This site poses a mixed chemical problem. The target, an OmpA/MotB domain protein from Thiorhodococcus, presents a proline-rich stretch running into a β-strand, where a binder finds mostly backbone groups and nonpolar rings. Nearby, acidic and basic side chains sit close together, so a charge that suits one may repel its neighbour. The binder is a nanobody, and both chains are numbered sequentially, without an antibody numbering scheme. Nothing here is measured in a lab: every structure and every effect comes from computational prediction.

Target sequence: MRKTSVRFALAMGFVSAFTLAGCSSVPKNSPPPPAPVPTFTLEGVNFANDSDRLSASADSTLTQAADALKQMPEQPYEVAGYTDSNASDAYNQDLSERRAMRVRSRLIDLGVPGSQLTAKGYGESQPVADNATASGRAANRRVEIRPF

Starting nanobody: DVQLVESGGGLVQAGGSLRLSCAASGFTFSNYDMYWGRQAPGKGREWVSGIRSSDDSTAYASSVKGRFTISRDNAKNTLYLQMNNLKPEDTALYYCVKEVPRIRVSPGLTLIYYYWGQGTQVTVSS

Co-folded model of the target and the binder:
């Protein structure tokens, strides 16, 4: 989360180091171990209720995500926006789209090529927590920066 | 146990077409995002195309966009790759790839692991 801990290159580079270029001795008949690919999530604390405005804590996650994405230029990513269930489907679709576009714009400002990124709103679909509770609604108000 | 079995590879002239299939078993196919990857001789693995389980939306590597089409048939547990206008640089071992359930590492960070099949060889002659 902090800039020193956003050395995603450590996690992805650490995982990539397991596959070190030109040094693999993996047997012919087995596939090489796949490197994991990260997904980053801006959770409810990163947005005010019914807002697309990003908090300062979002910048730490976005910097980490941008660093990782720049190291994987051939891996397309989707910026997927979500809401809680408190408003109409149409309102939630629009809000989630705006959140996704705001996050995509920030990643581009941080150096991610726009061609690597799409943005899509999913409204209130695919909740990750109980919409009946305030904490669940906060968790559902999220943006996922995920590999396609 | 998860199994991904690719088929449909072969030798084809440049400009030709092939359709790859991947028979999946050992998991609920419709619940998972699926992908095609490839590895050309002497090169690393390359992401080729993906298809979402949630809405069948698709994405492609720039080198294949407009020529390749990924699709899935959830009733048959089968993933497809239609490859048109093949070029010699498309010569590779093509893999069916399955997303593994995500593992949360820390707040805001999740790692995605993949299972790769055994692959099917595509060779494009000039």
């Amino acid at each position: 989360m902090r800039k020193t801990s956003v050395r995603f290159a450590l996690a992805m580079g650490f995982v990539s180091a397991f596959t070190l270029a030109g040094c693999s001795s993996v047997p012919k008949n087995s596939p090489p171990p796949p490197a994991p690919v990260p997904t980053f999530t801006l959770e409810g604390v990163n947005f005010a209720n019914d807002s697309d405005r990003l908090s300062a804590s979002a910048d730490s996650t976005l910097t980490q995500a941008a660093d990782a994405l720049k190291q994987m230029p051939e891996q397309p990513y989707e910026v997927a926006g979500y809401t809680d269930s408190n408003a109409s489907d149409a309102y939630n679709q629009d809000l989630s789209e705006r959140r996704a576009m705001r996050v995509r714009s920030r990643l581009i400002d941080l150096g991610v090529p726009g061609s690597q990124l799409t943005a899509k709103g999913y409204g209130e679909s695919q909740p990750v927590a109980d919409n009946a509770t305030a904490s669940g609604r906060a968790a559902n108000r999220r943006v996922e920066i995920r590999p396609f | 146990d998860v199994q991904l079995v690719e088929s449909g590879g072969g030798l084809v002239q440049a400009g030709g077409s092939l359709r790859l299939s991947c028979a999946a078993s050992g998991f609920t196919f419709s619940n998972y995002d699926m992908y095609w990857g490839r590895q050309a001789p002497g090169k690393g693995r390359e992401w080729v195309s993906g298809i979402r389980s949630s809405d069948d939306s698709t994405a492609y590597a720039s080198s294949v966009k407009g020529r390749f089409t990924i699709s899935r048939d959830n009733a048959k547990n089968t993933l497809y790759l239609q490859m048109n206008n093949l070029k010699p640089e498309d010569t590779a071992l093509y893999y069916c790839v399955k997303e593994v359930p995500r593992i949360r590492v820390s707040p805001g960070l999740t790692l995605i692991y993949y299972y790769w099949g055994q692959g099917t060889q595509v060779t494009v002659s000039s």

In the starting model, CDR3 lies along the target strand, with binder Gly108, Thr110 and Ile112 making backbone hydrogen bonds to target Thr41, Thr39 and Val37. Binder Arg52, Asp55, Arg102 and Arg104 form salt bridges with target Glu78, Lys120, Glu144 and Glu43, respectively. Binder Tyr35, Arg52 and Ala59 gather around the target's terminal Phe148.

Each mutant is compared with the parent sequence, meaning the best design up to that point.

## Pro107→Glu

Binder Pro107, in CDR3, has no steady contact with the target. The glutamate mutant is predicted to be a severely compromised binder, with no reliable docking arrangement, and is dropped. No lost contact explains this. Proline may shape the loop just ahead of the paired strand, or the new charge may be unwelcome.

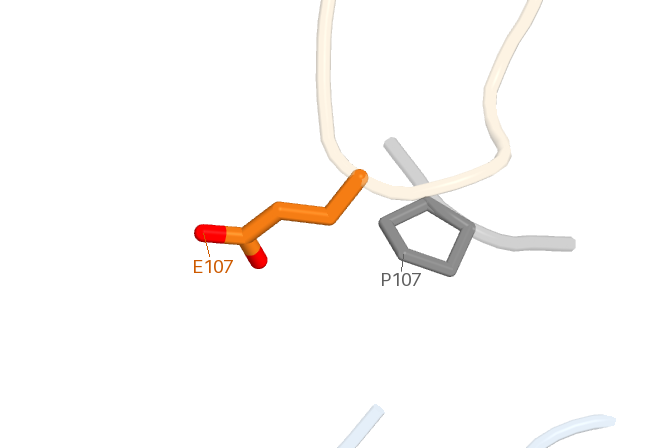
Pro107→Glu laid onto the parent's pose, with the old side chain gray and the new one orange; target residues, blue in these close-ups, are too distant to appear. Only one of the repeated predictions is pictured each time, with dashes for its possible hydrogen bonds; a bond that most other predictions lack is treated as absent in the text.

## Gly108→Ser

Binder Gly108 pairs its backbone with target Thr41. Predicted binding is enhanced by serine, and this mutant becomes the parent sequence. The same hydrogen bond remains, with no new contact to explain the gain. Serine is less flexible than glycine and may help hold the backbone in its pairing geometry.

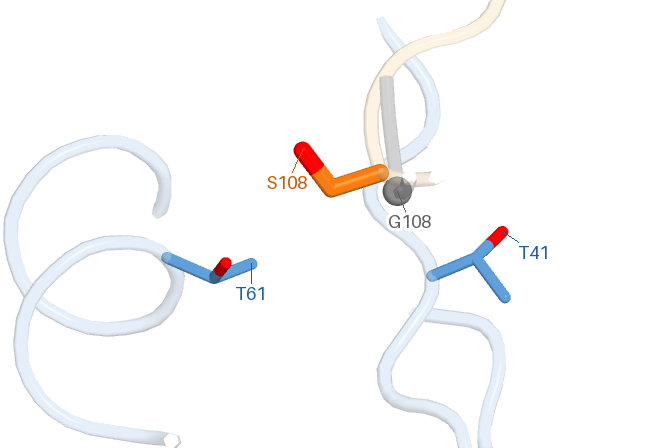
Gly108→Ser with target Thr41 and Thr61.

## Arg52→Ser, Arg102→Pro and Ser108→Thr

In CDR2, binder Arg52 forms a salt bridge with target Glu78, hydrogen-bonds to the Pro147 backbone and rests against Phe148, although it also lies near the like-charged Arg146. In CDR3, Arg102 pairs with target Glu144 and Ser108 with the Thr41 backbone. The mutant's computed affinity comes out far behind the parent's, so it is set aside. The model cannot place it with confidence. Removing two salt-bridging arginines is a plausible cause, but the three replacements cannot be separated here.

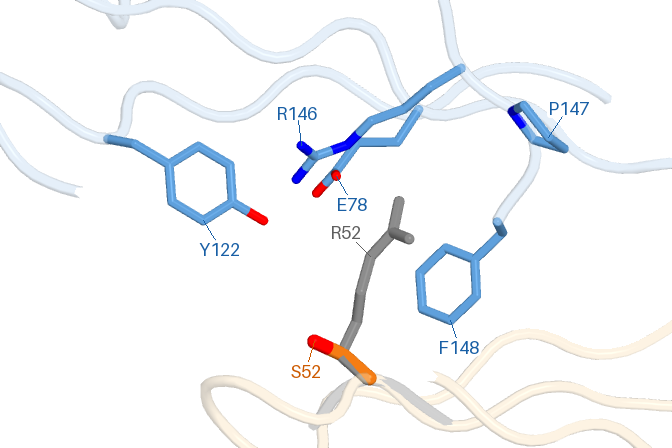
Arg52→Ser laid onto the parent's pose, with target Glu78, Tyr122, Arg146, Pro147 and Phe148.

## Thr110→Ser

Binder Thr110 sits in the middle of the CDR3 strand, bonded backbone to backbone with target Thr39. The binder bearing serine outperforms the parent sequence in the prediction and takes its place. The hydrogen bond persists while the pose shifts. Losing a methyl group may let the strands settle together differently, though the contacts do not show why that helps.

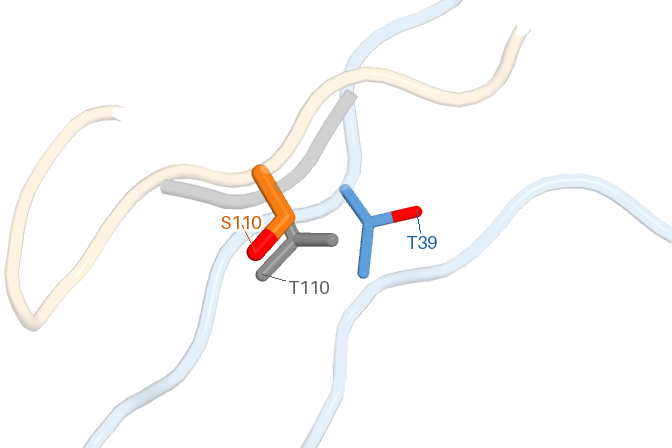
Thr110→Ser with target Thr39.

## Leu109→Val

Binder Leu109 lies against target Pro38 and Phe40. The valine mutant behaves in the model as a binder equivalent to the parent, which stays. Valine keeps Phe40 but loses Pro38, while binder Ile112 picks up target Thr39. A shorter hydrophobic side chain appears sufficient here.

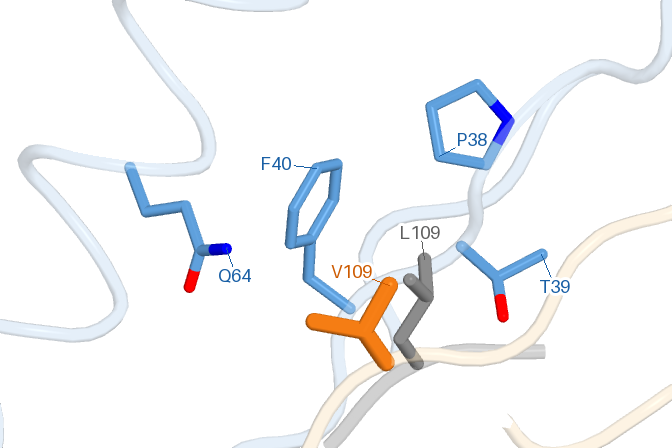
Leu109→Val with target Pro38, Thr39, Phe40 and Gln64.

## Tyr113→Phe

Binder Tyr113, late in CDR3, rests on target Pro36. Predicted binding is essentially unaffected by phenylalanine, and tyrosine is retained. The pose moves, but the ring still meets Pro36. Aromatic faces pack well against proline, so the hydroxyl probably adds little.

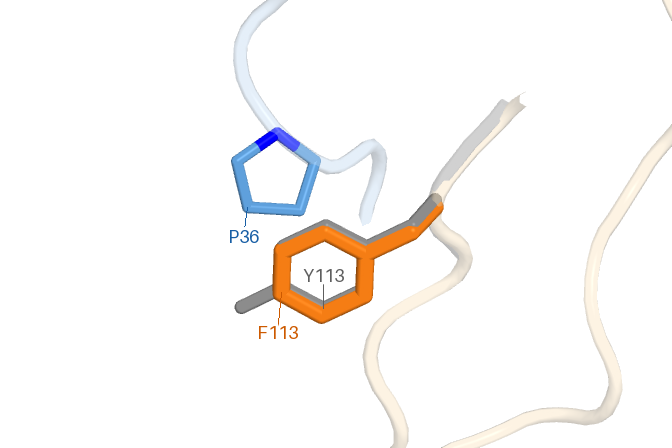
Tyr113→Phe with target Pro36.

## Arg52→Thr

Binder Arg52, which touches target Glu78, Pro147 and Phe148, is now replaced alone. The modelled affinity falls far behind the parent's, and arginine stays. No dependable pose emerges. Threonine has neither the charge nor the reach to pair with Glu78, and that loss apparently outweighs any relief from repulsion by target Arg146. This also suggests that losing Arg52 could have been enough to undermine the earlier triple mutant.

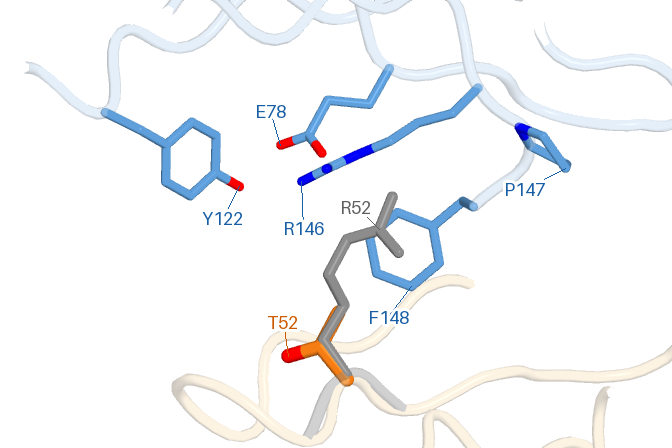
Arg52→Thr laid onto the parent's pose, with target Glu78, Tyr122, Arg146, Pro147 and Phe148.

## Tyr114→Asp

Binder Tyr114, at the end of CDR3, covers target Val37. With aspartate, the binder is predicted to underperform the parent, and the replacement is discarded. Asp114 only grazes Val37, and the shifted pose brings binder framework Arg45 against target Pro34. A short carboxylate is probably a poor substitute for a broad ring over a nonpolar side chain.

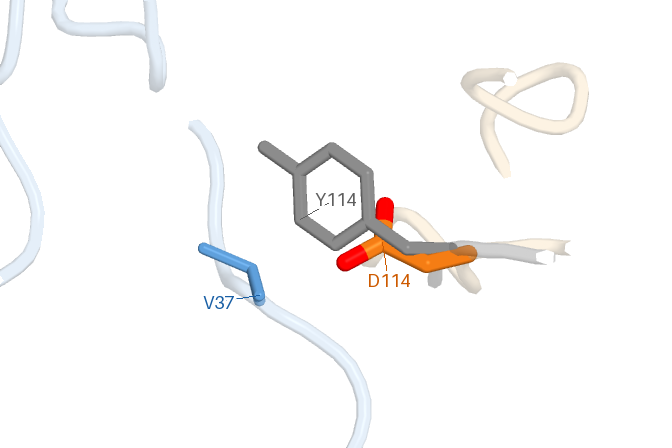
Tyr114→Asp with target Val37, the old binder laid onto the new pose.

## Arg102→Ile, Ser108→Asn and Tyr113→Ile

Binder Arg102 pairs with target Glu144 near Arg146, Ser108 bonds to Thr41, and Tyr113 lies on Pro36. This mutant is modelled as a compromised binder and is not kept. In a shifted pose, Ile102 has no steady partner, Asn108 adds a second hydrogen bond to the Thr41 backbone, and Ile113 still reaches Pro36. The missing salt bridge is a reasonable suspect, but none of these replacements is tested alone.

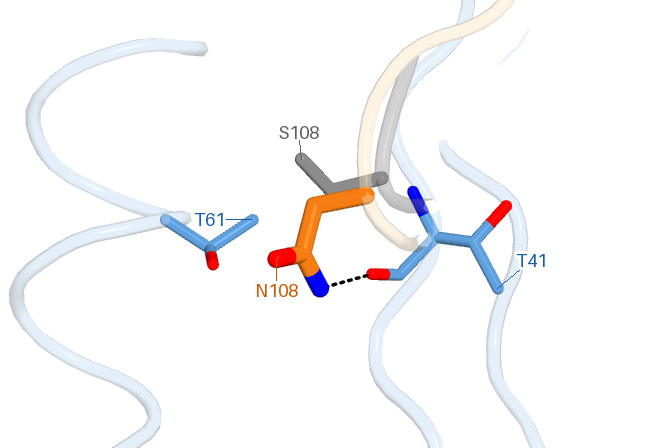
Ser108→Asn with target Thr41 and Thr61.

## Gly50→Phe

Binder Gly50, at the start of CDR2, makes only glancing contact with target Phe148. Predicted binding is sharply diminished by phenylalanine, so glycine remains. The complex no longer has a well-defined pose. Glycine probably leaves room for the target's ring and the binder side chains around it, and a second ring would crowd that space.

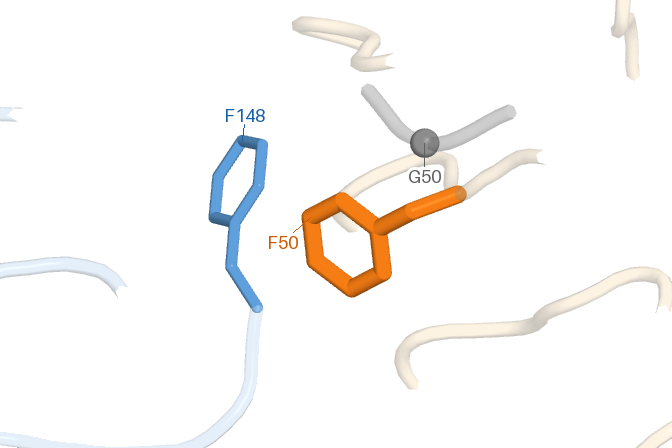
Gly50→Phe with target Phe148.

## Ser54→Ile

Binder Ser54, in CDR2, just brushes target Gln126. The isoleucine mutant comes out ahead in computed affinity and becomes the parent sequence. The pose adjusts, and Ile54 packs against target Tyr122 and Gln126. The larger nonpolar side chain likely covers aromatic surface that serine leaves exposed.

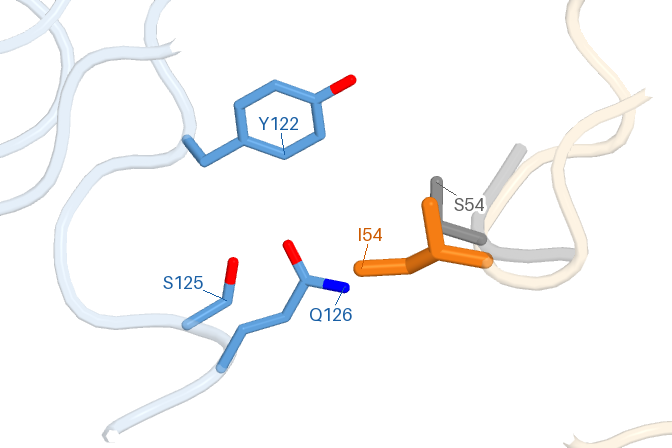
Ser54→Ile with target Tyr122, Ser125 and Gln126.

## Glu99→Gln

Binder Glu99, at the base of CDR3, has no lasting target contact. The glutamine mutant performs like the parent in the prediction and is not adopted. Gln99 also stays clear of the target, although the pose shifts and binder Tyr35 gains a hydrogen bond to the target Phe148 backbone. The charge at 99 seems to matter little on its own.

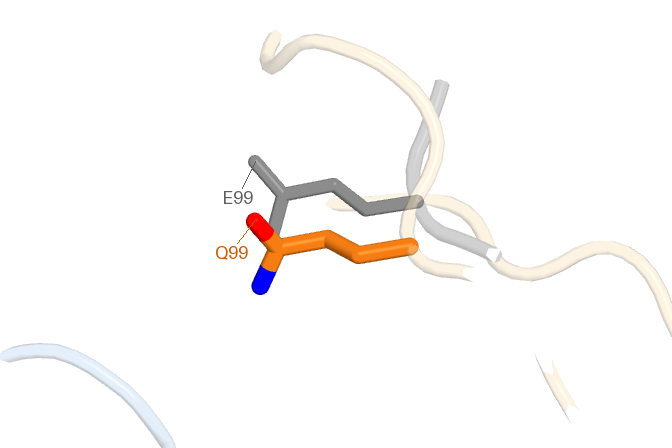
Glu99→Gln, with no target residue near enough to draw.

## Ile103→Ser

Binder Ile103 lies between two CDR3 arginines without steadily touching the target. The serine mutant is predicted to be an equivalent binder, leaving the parent in place. Ser103 finds no partner either, while a change in pose brings binder Leu109 against target Phe8. Hydrophobic bulk at 103 appears dispensable.

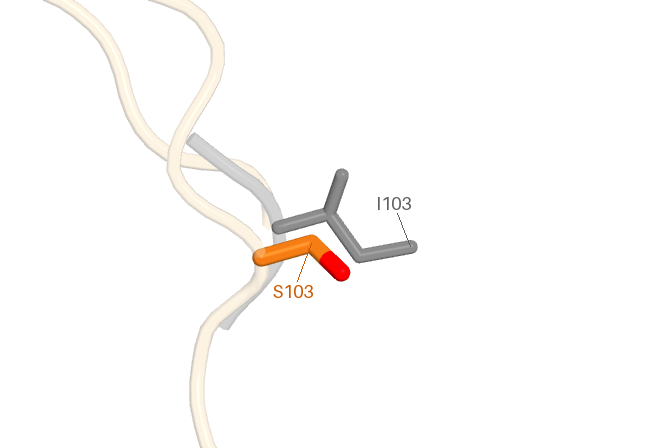
Ile103→Ser, with no target residue near enough to draw.

## Asp56→Gly

Binder Asp56, in CDR2, makes no consistent target contact. Modelled binding is about the same with glycine, and aspartate is retained. Gly56 makes no contact, and the bond from binder Tyr35 to the target Phe148 backbone appears again. The removed carboxylate has no target partner, which probably explains the tolerance.

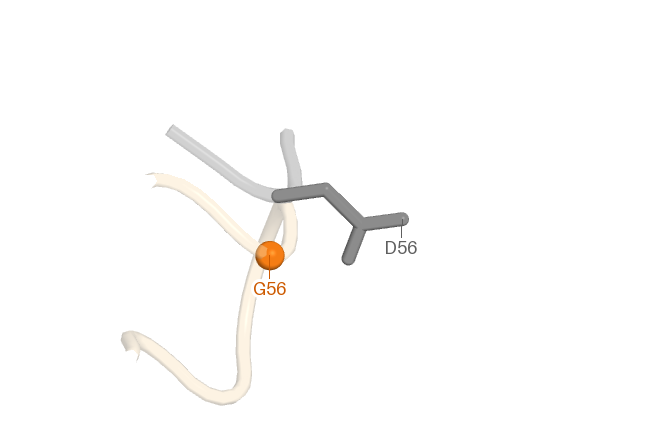
Asp56→Gly, with no target residue near enough to draw.

## Glu99→Gln, Pro101→Ala and Leu109→Val

Of these CDR3 residues, only Leu109 steadily touches the target, at Pro38 and Phe40. The mutant's predicted affinity comes out ahead, and all three replacements enter the parent sequence. Val109 keeps Phe40, while Gln99 and Ala101 have no steady contacts. In the shifted pose, binder Tyr35 bonds to the target Phe148 backbone, and binder Arg102 is no longer close to target Arg146.

Reduced repulsion may contribute, whereas the Tyr35 bond has already appeared without a gain. Gln99 and Val109 were each neutral alone, but Ala101 is never isolated, so the benefit can only be assigned to the combination.

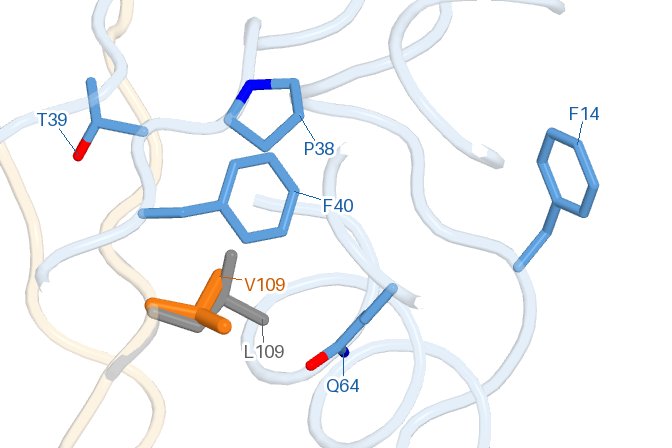
Leu109→Val with target Phe14, Pro38, Thr39, Phe40 and Gln64.

## Ile112→Arg

Binder Ile112 pairs its backbone with target Val37 and lays its side chain on Pro147. The binder bearing arginine is expected to underperform the parent, so isoleucine stays. Both contacts survive, and binder Arg102 adds packing against target Thr39, so lost contacts do not explain the drop. A charged, flexible side chain may suit this nonpolar spot less well than a compact, strand-favoring one.

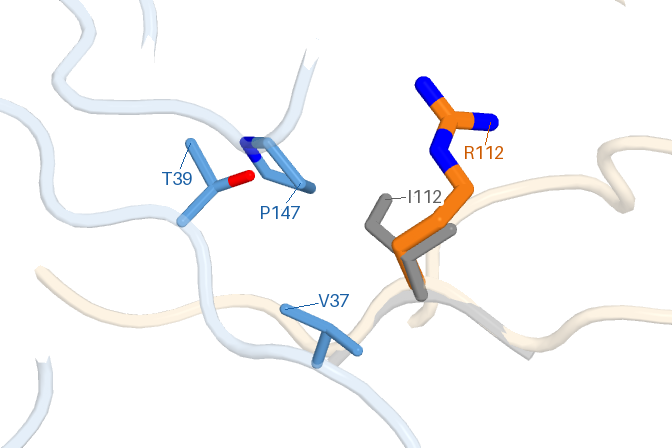
Ile112→Arg with target Val37, Thr39 and Pro147.

## Arg52→Phe, Thr58→Glu and Ser110→Val

Binder Arg52 touches target Glu78 and Phe148, Thr58 in CDR2 skims Phe148, and Ser110 pairs with the Thr39 backbone. This mutant is predicted to be a badly compromised binder and is dropped. It has no convincing pose. Phenylalanine cannot replace the salt bridge to Glu78, which fits the other replacements at 52, although Glu58 and Val110 may also contribute.

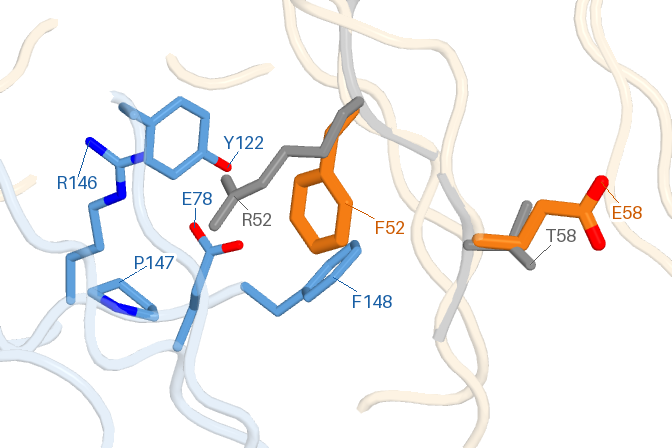
Arg52→Phe and Thr58→Glu laid onto the parent's pose, with target Glu78, Tyr122, Arg146, Pro147 and Phe148.

## The resulting design

The best design carries Ser54→Ile, Glu99→Gln, Pro101→Ala, Gly108→Ser, Leu109→Val and Thr110→Ser. It is predicted to bind far better than the starting nanobody, with a confidently modelled interface.

Final nanobody: DVQLVESGGGLVQAGGSLRLSCAASGFTFSNYDMYWGRQAPGKGREWVSGIRSIDDSTAYASSVKGRFTISRDNAKNTLYLQMNNLKPEDTALYYCVKQVARIRVSPSVSLIYYYWGQGTQVTVSS

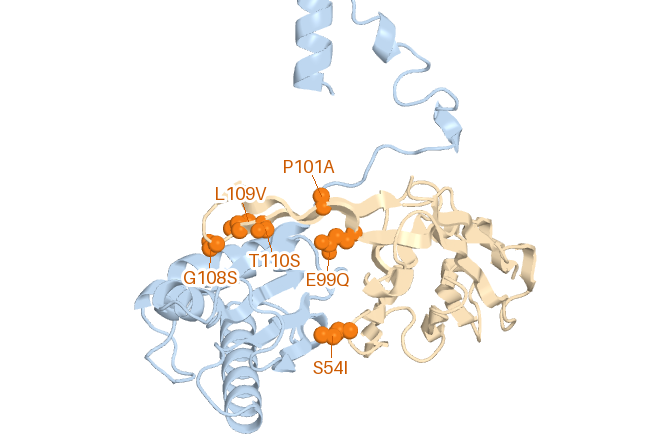
The whole final complex, with the target pale blue, the binder pale orange and the side chains that differ from the start as orange spheres.

## What this target wants

The predictions favor a CDR3 strand that pairs through binder positions 108, 110 and 112 with the backbone of target Thr41, Thr39 and Val37. Serine is preferred to glycine at 108 and to threonine at 110. Around that strand, they favor nonpolar packing: leucine or valine at 109 on target Phe40, Leu111 on Pro36 and Pro38, Ile112 on Pro147, an aromatic ring at 113 on Pro36, and Tyr114 on Val37.

In CDR2, the strongest modelled preferences are Arg52, paired with target Glu78, and Gly50, which seems to leave space for target Phe148. Isoleucine at 54 is favored too, although its packing on target Tyr122 and Gln126 is not among the final model's steady contacts. The salt bridges from binder Asp55 to target Lys120 and from binder Arg102 to target Glu144 persist, but neither is tested in isolation.

The predictions argue against removing Arg52, adding bulk at 50, putting arginine at 112 or aspartate at 114, and replacing Pro107 with glutamate, even though that proline has no steady contact with the target.